Researcher: The target is a protein encoded on chromosome M of Candida glabrata (Nakaseomyces) strain CBS138: MLSSKLQELLPGSVGVMTFDSNNNLVLADGVAKDKVNDIPELSEVQCNAEGVAVLENGDYIVHVCKKDGNTLVVYTGK

The starting nanobody, numbered sequentially along its chain, is: QVQLQESGGGLVQAGGSLRLSCAASGITVSRVASAWYRQTPGKQRERIAIIFSKGFKAYVDSVKGRFTISRDDAKNTMYLQMNSLIPEDTAVYYCNLIERGDSGNREFWGRGTQVTVSS

Co-folded model of the target and the binder:
Amino acid sequence: MLSSKLQELLPGSVGVMTFDSNNNLVLADGVAKDKVNDIPELSEVQCNAEGVAVLENGDYIVHVCKKDGNTLVVYTGK
Amino acid sequence: QVQLQESGGGLVQAGGSLRLSCAASGITVSRVASAWYRQTPGKQRERIAIIFSKGFKAYVDSVKGRFTISRDDAKNTMYLQMNSLIPEDTAVYYCNLIERGDSGNREFWGRGTQVTVSS
């Protein structure tokens, strides 16, 4: 049920996932369902002072936001 | 034994291009995180581009749109394509590989290659 609401909050995204400070998956939706194995690398991404990083991967722009020990990852098209 | 060999540095006029190469032996580039750093005298070494084993790429703002990190798995080589060079890009450029292990990460560094951009 949360996936539909997250898609409404993140229009234009094609995938989203969140994981905690121990790399446990909390939520995955869209293309992110097939990318859970990326969590160890995404956990090591260095974010700016605001807790944000922007990466490229294949056909996607990958937005990483870290806050309060949780990581939000949003996939958009290039 | 891991060895990294940088090449492609040199003198170039502003607006020009260079391609840096980091050829690796003793370590598989596609299985590690690989980065380019640069350093000017009197400043700390700055990571400007990184490519992760799963292909994620990130850049600092000062090089976004001008520099492209890539790798060729068949040649076990990482590259930095540097376009639209400006004098502020003048630095020693180092390749860096990070191998993840159970006991912690191991870092490997090249000797560095000088890039000088003249106006």

Modeller: Every structure, gain and loss discussed here is a computed estimate rather than a measurement.

Researcher: The first step makes Ser53Pro and Gly55Asp in the binder's CDR2 and Arg100Lys in CDR3. Ser53 hydrogen-bonds to target Glu41, Gly55 grazes target Glu56 and Asn57, and Arg100 forms a salt bridge with target Glu44. What happens?

Modeller: A predicted gain, and all three swaps enter the running best. Pro53 gives up the hydrogen bonds, Asp55 bonds through its backbone to target Asn57, and Lys100 keeps the salt bridge. Binder Phe52, Phe56 and Tyr59 pick up contacts with target Leu55, Glu41 and Glu56, respectively. Proline may steady the loop, but no single swap can take the credit.

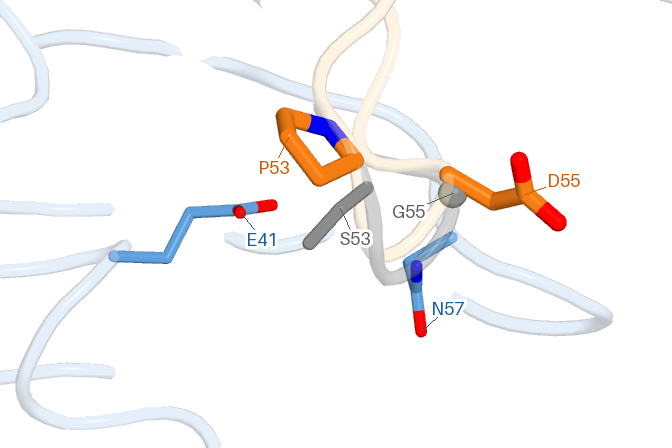
Gly55Asp and Ser53Pro near target Glu41 and Asn57, with old side chains gray, new ones orange and target residues blue. The close-ups each come from a single predicted structure, whose polar contacts are dashed; a bond that most other predictions lack is treated as absent in the text.

Researcher: Next come Asp55His, Phe56Arg and Tyr59Lys. Asp55 has that backbone bond, Tyr59 rests on target Glu56, and Phe56 nestles among target Asp38, Glu41, Leu42, Leu55, Asn57 and Val62.

Modeller: The predicted loss is large, with no reliable binding pose. Replacing two aromatic rings with charged chains probably sacrifices important packing.

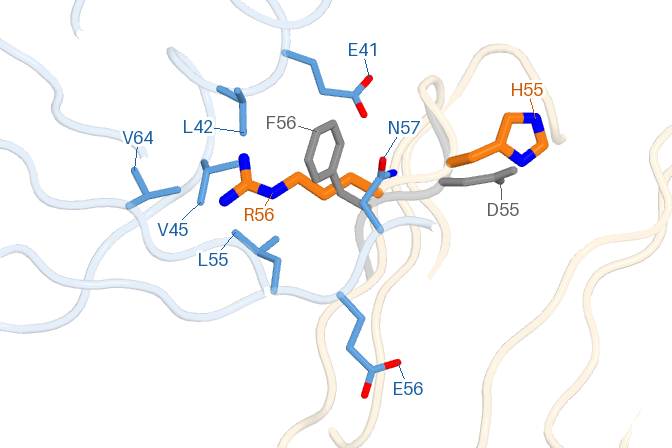
Phe56Arg and Asp55His overlaid on the earlier pose, near target Glu41, Leu42, Leu55 and Asn57.

Researcher: What about Phe52Lys alone? Phe52 lies against target Glu41 and Leu55.

Modeller: That brings a predicted loss. Lys52 only brushes target Glu44, Val45 and Gln46, while binder Lys54 trades its backbone bond to target Glu41 for a bond to the backbone of target Asn37. Nearby acids apparently cannot compensate for the missing ring.

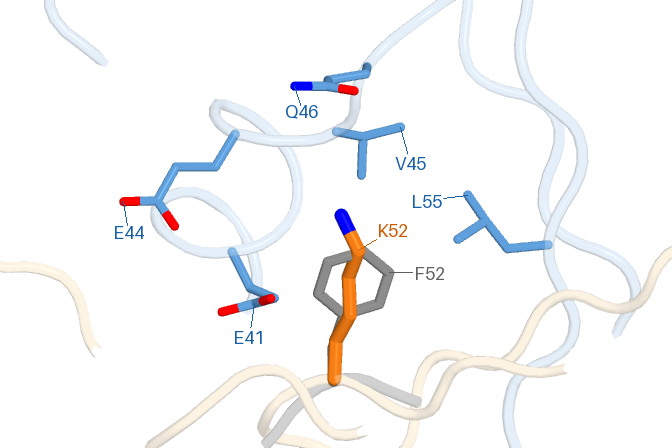
Phe52Lys with target Glu41, Glu44, Val45, Gln46 and Leu55.

Researcher: And Lys54Trp, Phe56Gln and Ala58Phe? Lys54 lies along target Asp38 and Glu41, with backbone bonds to Glu41 and Asn57. Phe56 covers the patch around target Leu42, and Ala58 skims target Val54 and Leu55.

Modeller: Together they give a large predicted loss, and the binder cannot be placed with confidence. Polar glutamine may suit the patch poorly, or the bulky new rings may not fit.

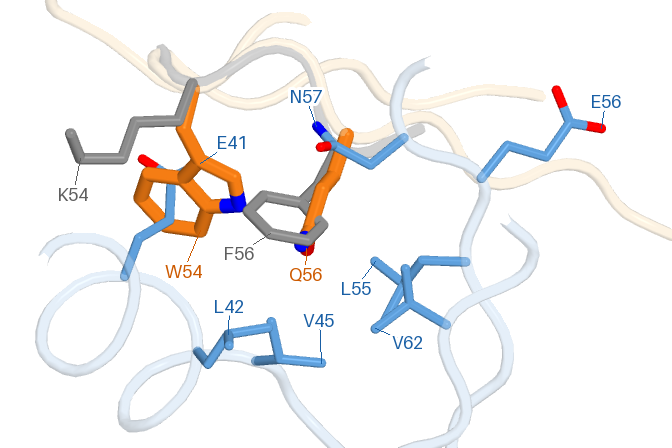
Phe56Gln and Lys54Trp superimposed on the earlier pose, near target Glu41, Leu42, Leu55 and Val62.

Researcher: How does Phe56Arg fare by itself, removing the ring from target Leu42, Leu55, Val62 and their polar neighbours?

Modeller: It suffices for a large predicted loss, again without a trustworthy pose. Although target Asp38 and Glu41 border this patch, its hydrophobic centre probably disfavors a buried charge.

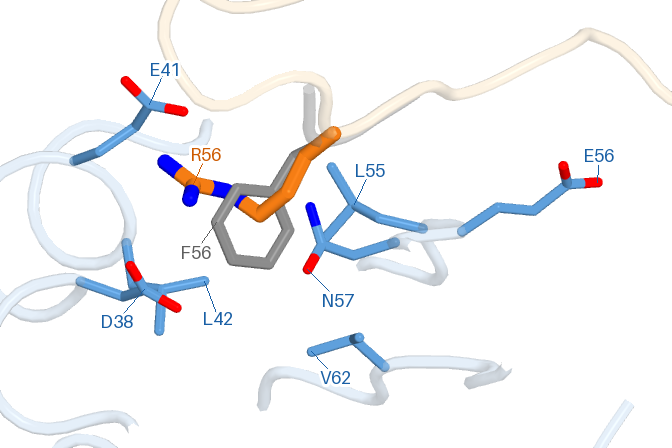
Phe56Arg laid over the earlier pose, among target Asp38, Glu41, Leu42, Leu55 and Val62.

Researcher: And Phe56Leu, replacing the same ring on the same patch?

Modeller: Here too the predicted loss is large. Leu56 still reaches target Asp38, Leu42 and Asn57, but no longer Glu41, Leu55 or Val62. Binder Phe52 and Tyr59 also lose packing, although binder Lys54 and Ala58 add some. Hydrophobicity alone seems insufficient: the patch appears to need phenylalanine's broad, flat shape.

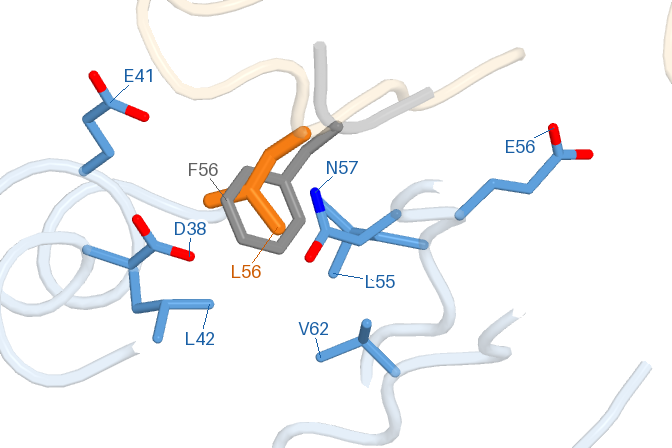
Phe56Leu among target Asp38, Glu41, Leu42, Leu55, Asn57 and Val62.

Researcher: Suppose Phe56Leu comes with Asp55Glu and Ala58Val. Besides the ring's contacts, that involves Asp55's backbone bond to target Asn57 and Ala58's light touch on target Val54 and Leu55.

Modeller: A large loss is predicted, and the pose is uncertain. The added swaps do not rescue leucine, which is probably much of the problem.

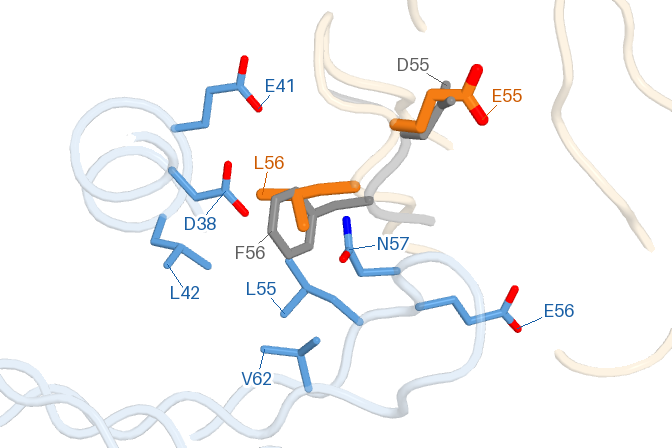
Phe56Leu and Asp55Glu near target Leu42, Leu55, Asn57 and Val62.

Researcher: What does Ala58Pro do? The alanine only just reaches target Val54 and Leu55.

Modeller: It causes a large predicted loss, leaving no dependable pose to inspect. In the running best, neighbouring binder Lys57 pairs backbone to backbone with target Glu56. Proline lacks an amide hydrogen and restricts the backbone, so it may distort the strand making that pairing.

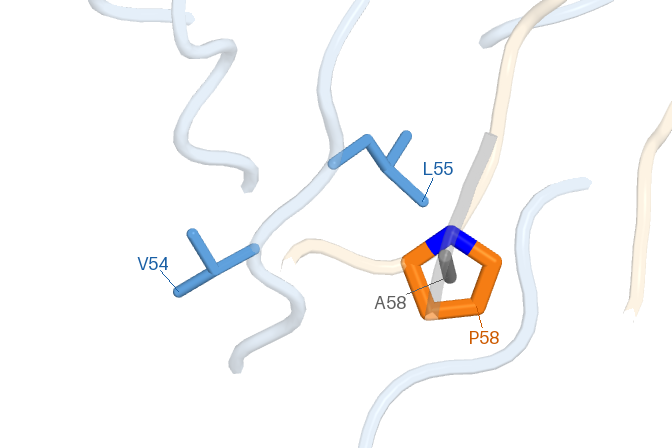
Ala58Pro beside target Val54 and Leu55.

Researcher: Now take Pro53Asp, Asp55Leu and Lys100Asn. Pro53 grazes target Glu41, Asp55 bonds to target Asn57, and Lys100 pairs with target Glu44.

Modeller: The result is a large predicted loss with no clear placement. Asparagine cannot keep the salt bridge, and Asp53 might repel target Glu41, though neither effect is isolated here.

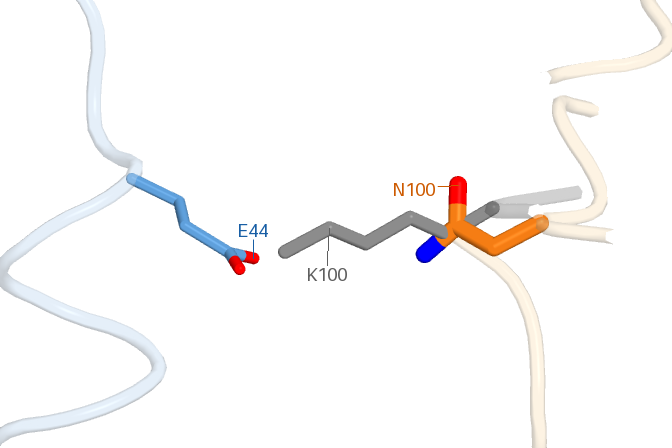
Lys100Asn overlaid on the earlier pose, beside target Glu44.

Researcher: How about Pro53Val, Asp55Tyr and Phe56Leu? The old residues meet target Glu41, Asn57 and the hydrophobic patch, respectively.

Modeller: This step is also a large predicted loss, and no convincing pose emerges. Phe56Leu is costly enough alone that little can be inferred about its companions.

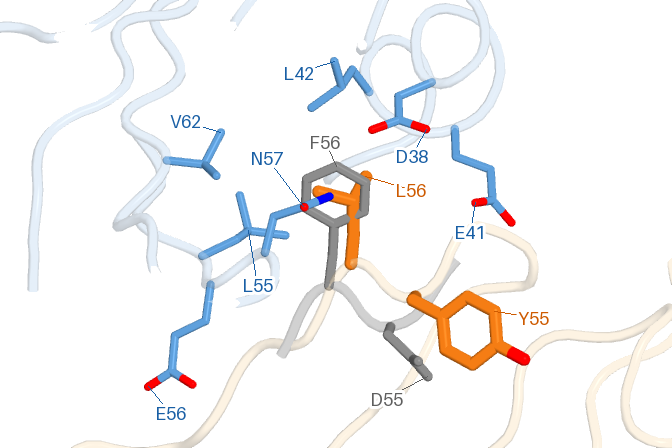
Phe56Leu and Asp55Tyr near target Glu41, Leu42, Leu55 and Asn57.

Researcher: Next are Phe52Tyr, Ala58Ser and Gly101Leu. Phe52 leans on target Glu41 and Leu55, Ala58 skims target Val54 and Leu55, and Gly101 has no lasting contact.

Modeller: They yield a predicted gain and all join the running best. Tyr52 keeps the ring's packing, adds target Val45 and hydrogen-bonds to the backbone of target Gln46. Ser58 bonds to the backbone of target Val54 and rests against target Leu55. Binder framework residue Arg47 also bonds to target Gln46, while Leu101 makes no steady contact. The new hydroxyls plausibly help by reaching exposed backbone groups, but their contributions cannot be separated.

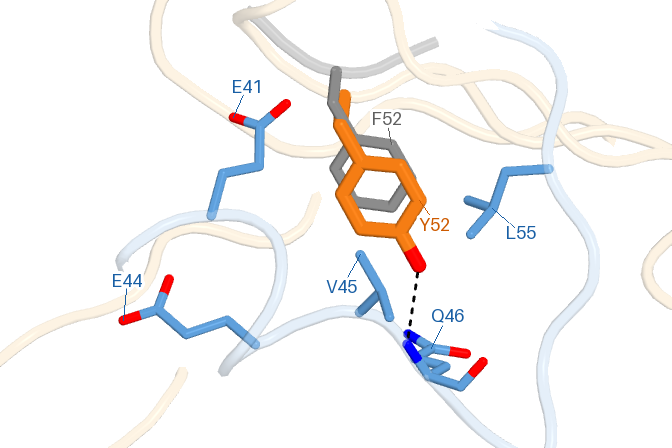
Phe52Tyr with target Glu41, Glu44, Val45, Gln46 and Leu55.

Researcher: From there, what of Lys54Arg, Lys57Leu and Ser58Ile? Lys54 now has a salt bridge to target Asp38 alongside its Glu41 and Asn57 contacts. Lys57 pairs with the backbone of target Glu56, and Ser58 meets target Val54 and Leu55.

Modeller: The prediction is a large loss. Arg54 keeps the salt bridge and the bond to target Asn57, but leaves target Glu41 for Asn37. Leu57 retains the backbone pairing, and Ile58 touches target Leu55 without serine's bond. Binder Tyr52 loses its packing on target Glu41 and Val45, and binder Arg47 its hydrogen bond, suggesting a disturbance across the interface.

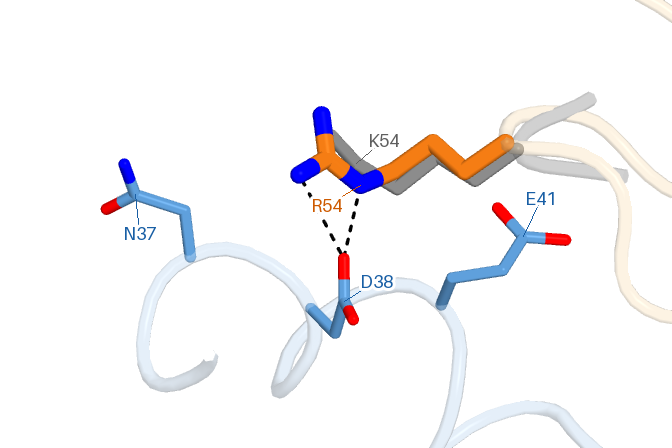
Lys54Arg near target Asn37, Asp38 and Glu41.

Researcher: And Ser58Trp alone? Serine bonds to the backbone of target Val54 and touches target Leu55.

Modeller: That is a predicted gain, making a new running best. Trp58 lies against target Leu55, while serine's hydrogen bond and binder Tyr52's contact with that leucine disappear. The broad indole may cover the leucine well enough to outweigh both, though the contacts alone don't explain the gain.

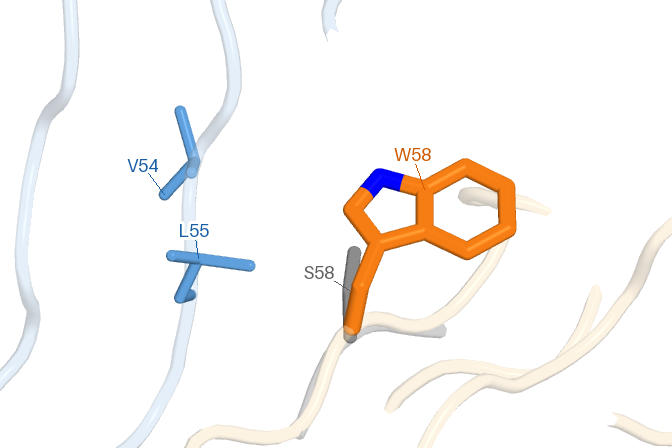
Ser58Trp beside target Val54 and Leu55.

Researcher: What if Trp58Ser comes with Ser103Asp and Asn105Tyr? Trp58 sits on target Leu55, and neither CDR3 residue touches the target consistently.

Modeller: A predicted loss follows. Ser58 recovers its bond to target Val54, binder Tyr52 returns to target Leu55, and Tyr105 hydrogen-bonds to target Glu44. Asp103 has no steady partner. Given the previous step, removing tryptophan is the likely cost, despite the added hydrogen bonds.

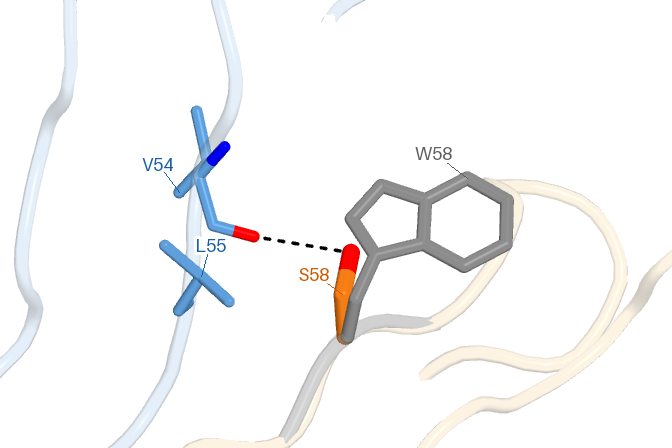
Trp58Ser beside target Val54 and Leu55.

Researcher: How does Tyr52Arg fare? Tyr52 presses against target Glu41 and Val45 and bonds to the backbone of target Gln46.

Modeller: It comes out as a predicted loss. Arg52 keeps the packing, forms a salt bridge with target Glu41 and bonds to the backbone of target Glu44 instead. However, binder Lys54 loses its hold on target Glu41, and binder Trp58 leaves target Leu55. As with lysine here, a flexible positive chain seems to unsettle neighbouring contacts.

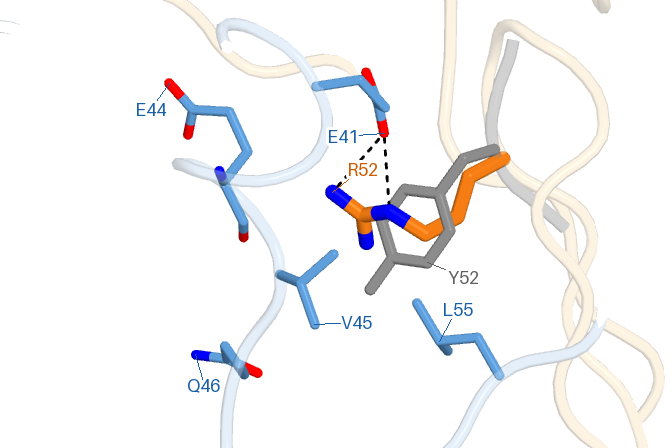
Tyr52Arg with target Glu41, Glu44, Val45, Gln46 and Leu55.

Researcher: And Tyr52Asp, Phe56Trp and Tyr59His? Tyr52 meets target Glu41, Val45 and Gln46, Phe56 fills the hydrophobic patch, and Tyr59 rests on target Glu56.

Modeller: The combination gives a large predicted loss and no reliable pose. Aspartate may repel target Glu41, and tryptophan may be too large for the patch, but the cause remains unresolved.

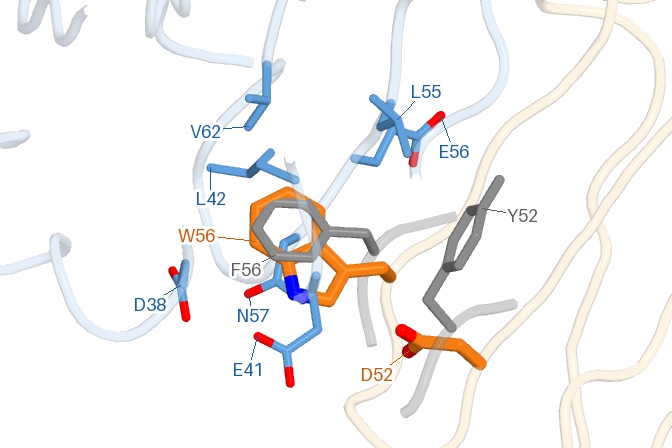
Phe56Trp and Tyr52Asp near target Asp38, Glu41, Leu42, Leu55 and Val62.

Researcher: Which design is best overall?

Modeller: The one carrying Phe52Tyr, Ser53Pro, Gly55Asp, Ala58Trp, Arg100Lys and Gly101Leu. It shows a large predicted gain over the start, with a confidently modelled interface. Its sequence is: QVQLQESGGGLVQAGGSLRLSCAASGITVSRVASAWYRQTPGKQRERIAIIYPKDFKWYVDSVKGRFTISRDDAKNTMYLQMNSLIPEDTAVYYCNLIEKLDSGNREFWGRGTQVTVSS

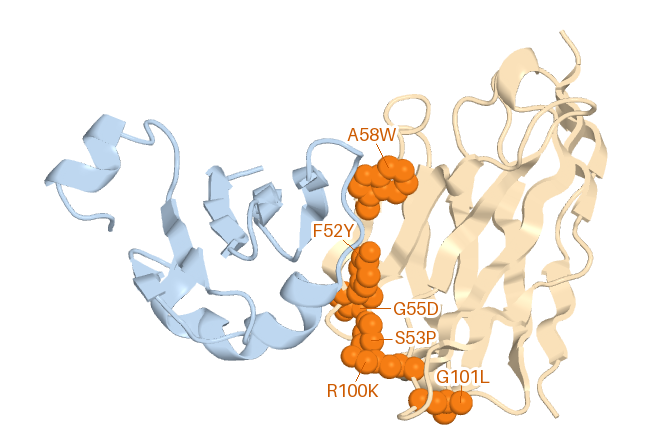
The whole final complex, with the target pale blue, the binder pale orange and side chains that differ from the start as orange spheres.

Researcher: So what does this target want from a binder?

Modeller: The predictions favor an interface carried by aromatic residues in CDR2. Phenylalanine at binder position 56 fits target Leu42, Leu55 and Val62. Position 52 favors a ring, with tyrosine also reaching the backbone of target Gln46, and tryptophan at 58 is preferred to serine against target Leu55. Binder Tyr59 adds packing on target Glu56.

Around that core, the favored design pairs binder Lys54 and Lys100 with target Asp38 and Glu44, and binder Arg47 with target Gln46. The backbone at binder positions 54, 55 and 57 bonds to target Glu41, Asn57 and Glu56.

The predictions disfavor leucine or arginine at 56, a positive chain at 52 and proline at 58. Acidic as this site is, they favor keeping the binder's rings over trading them for extra charge.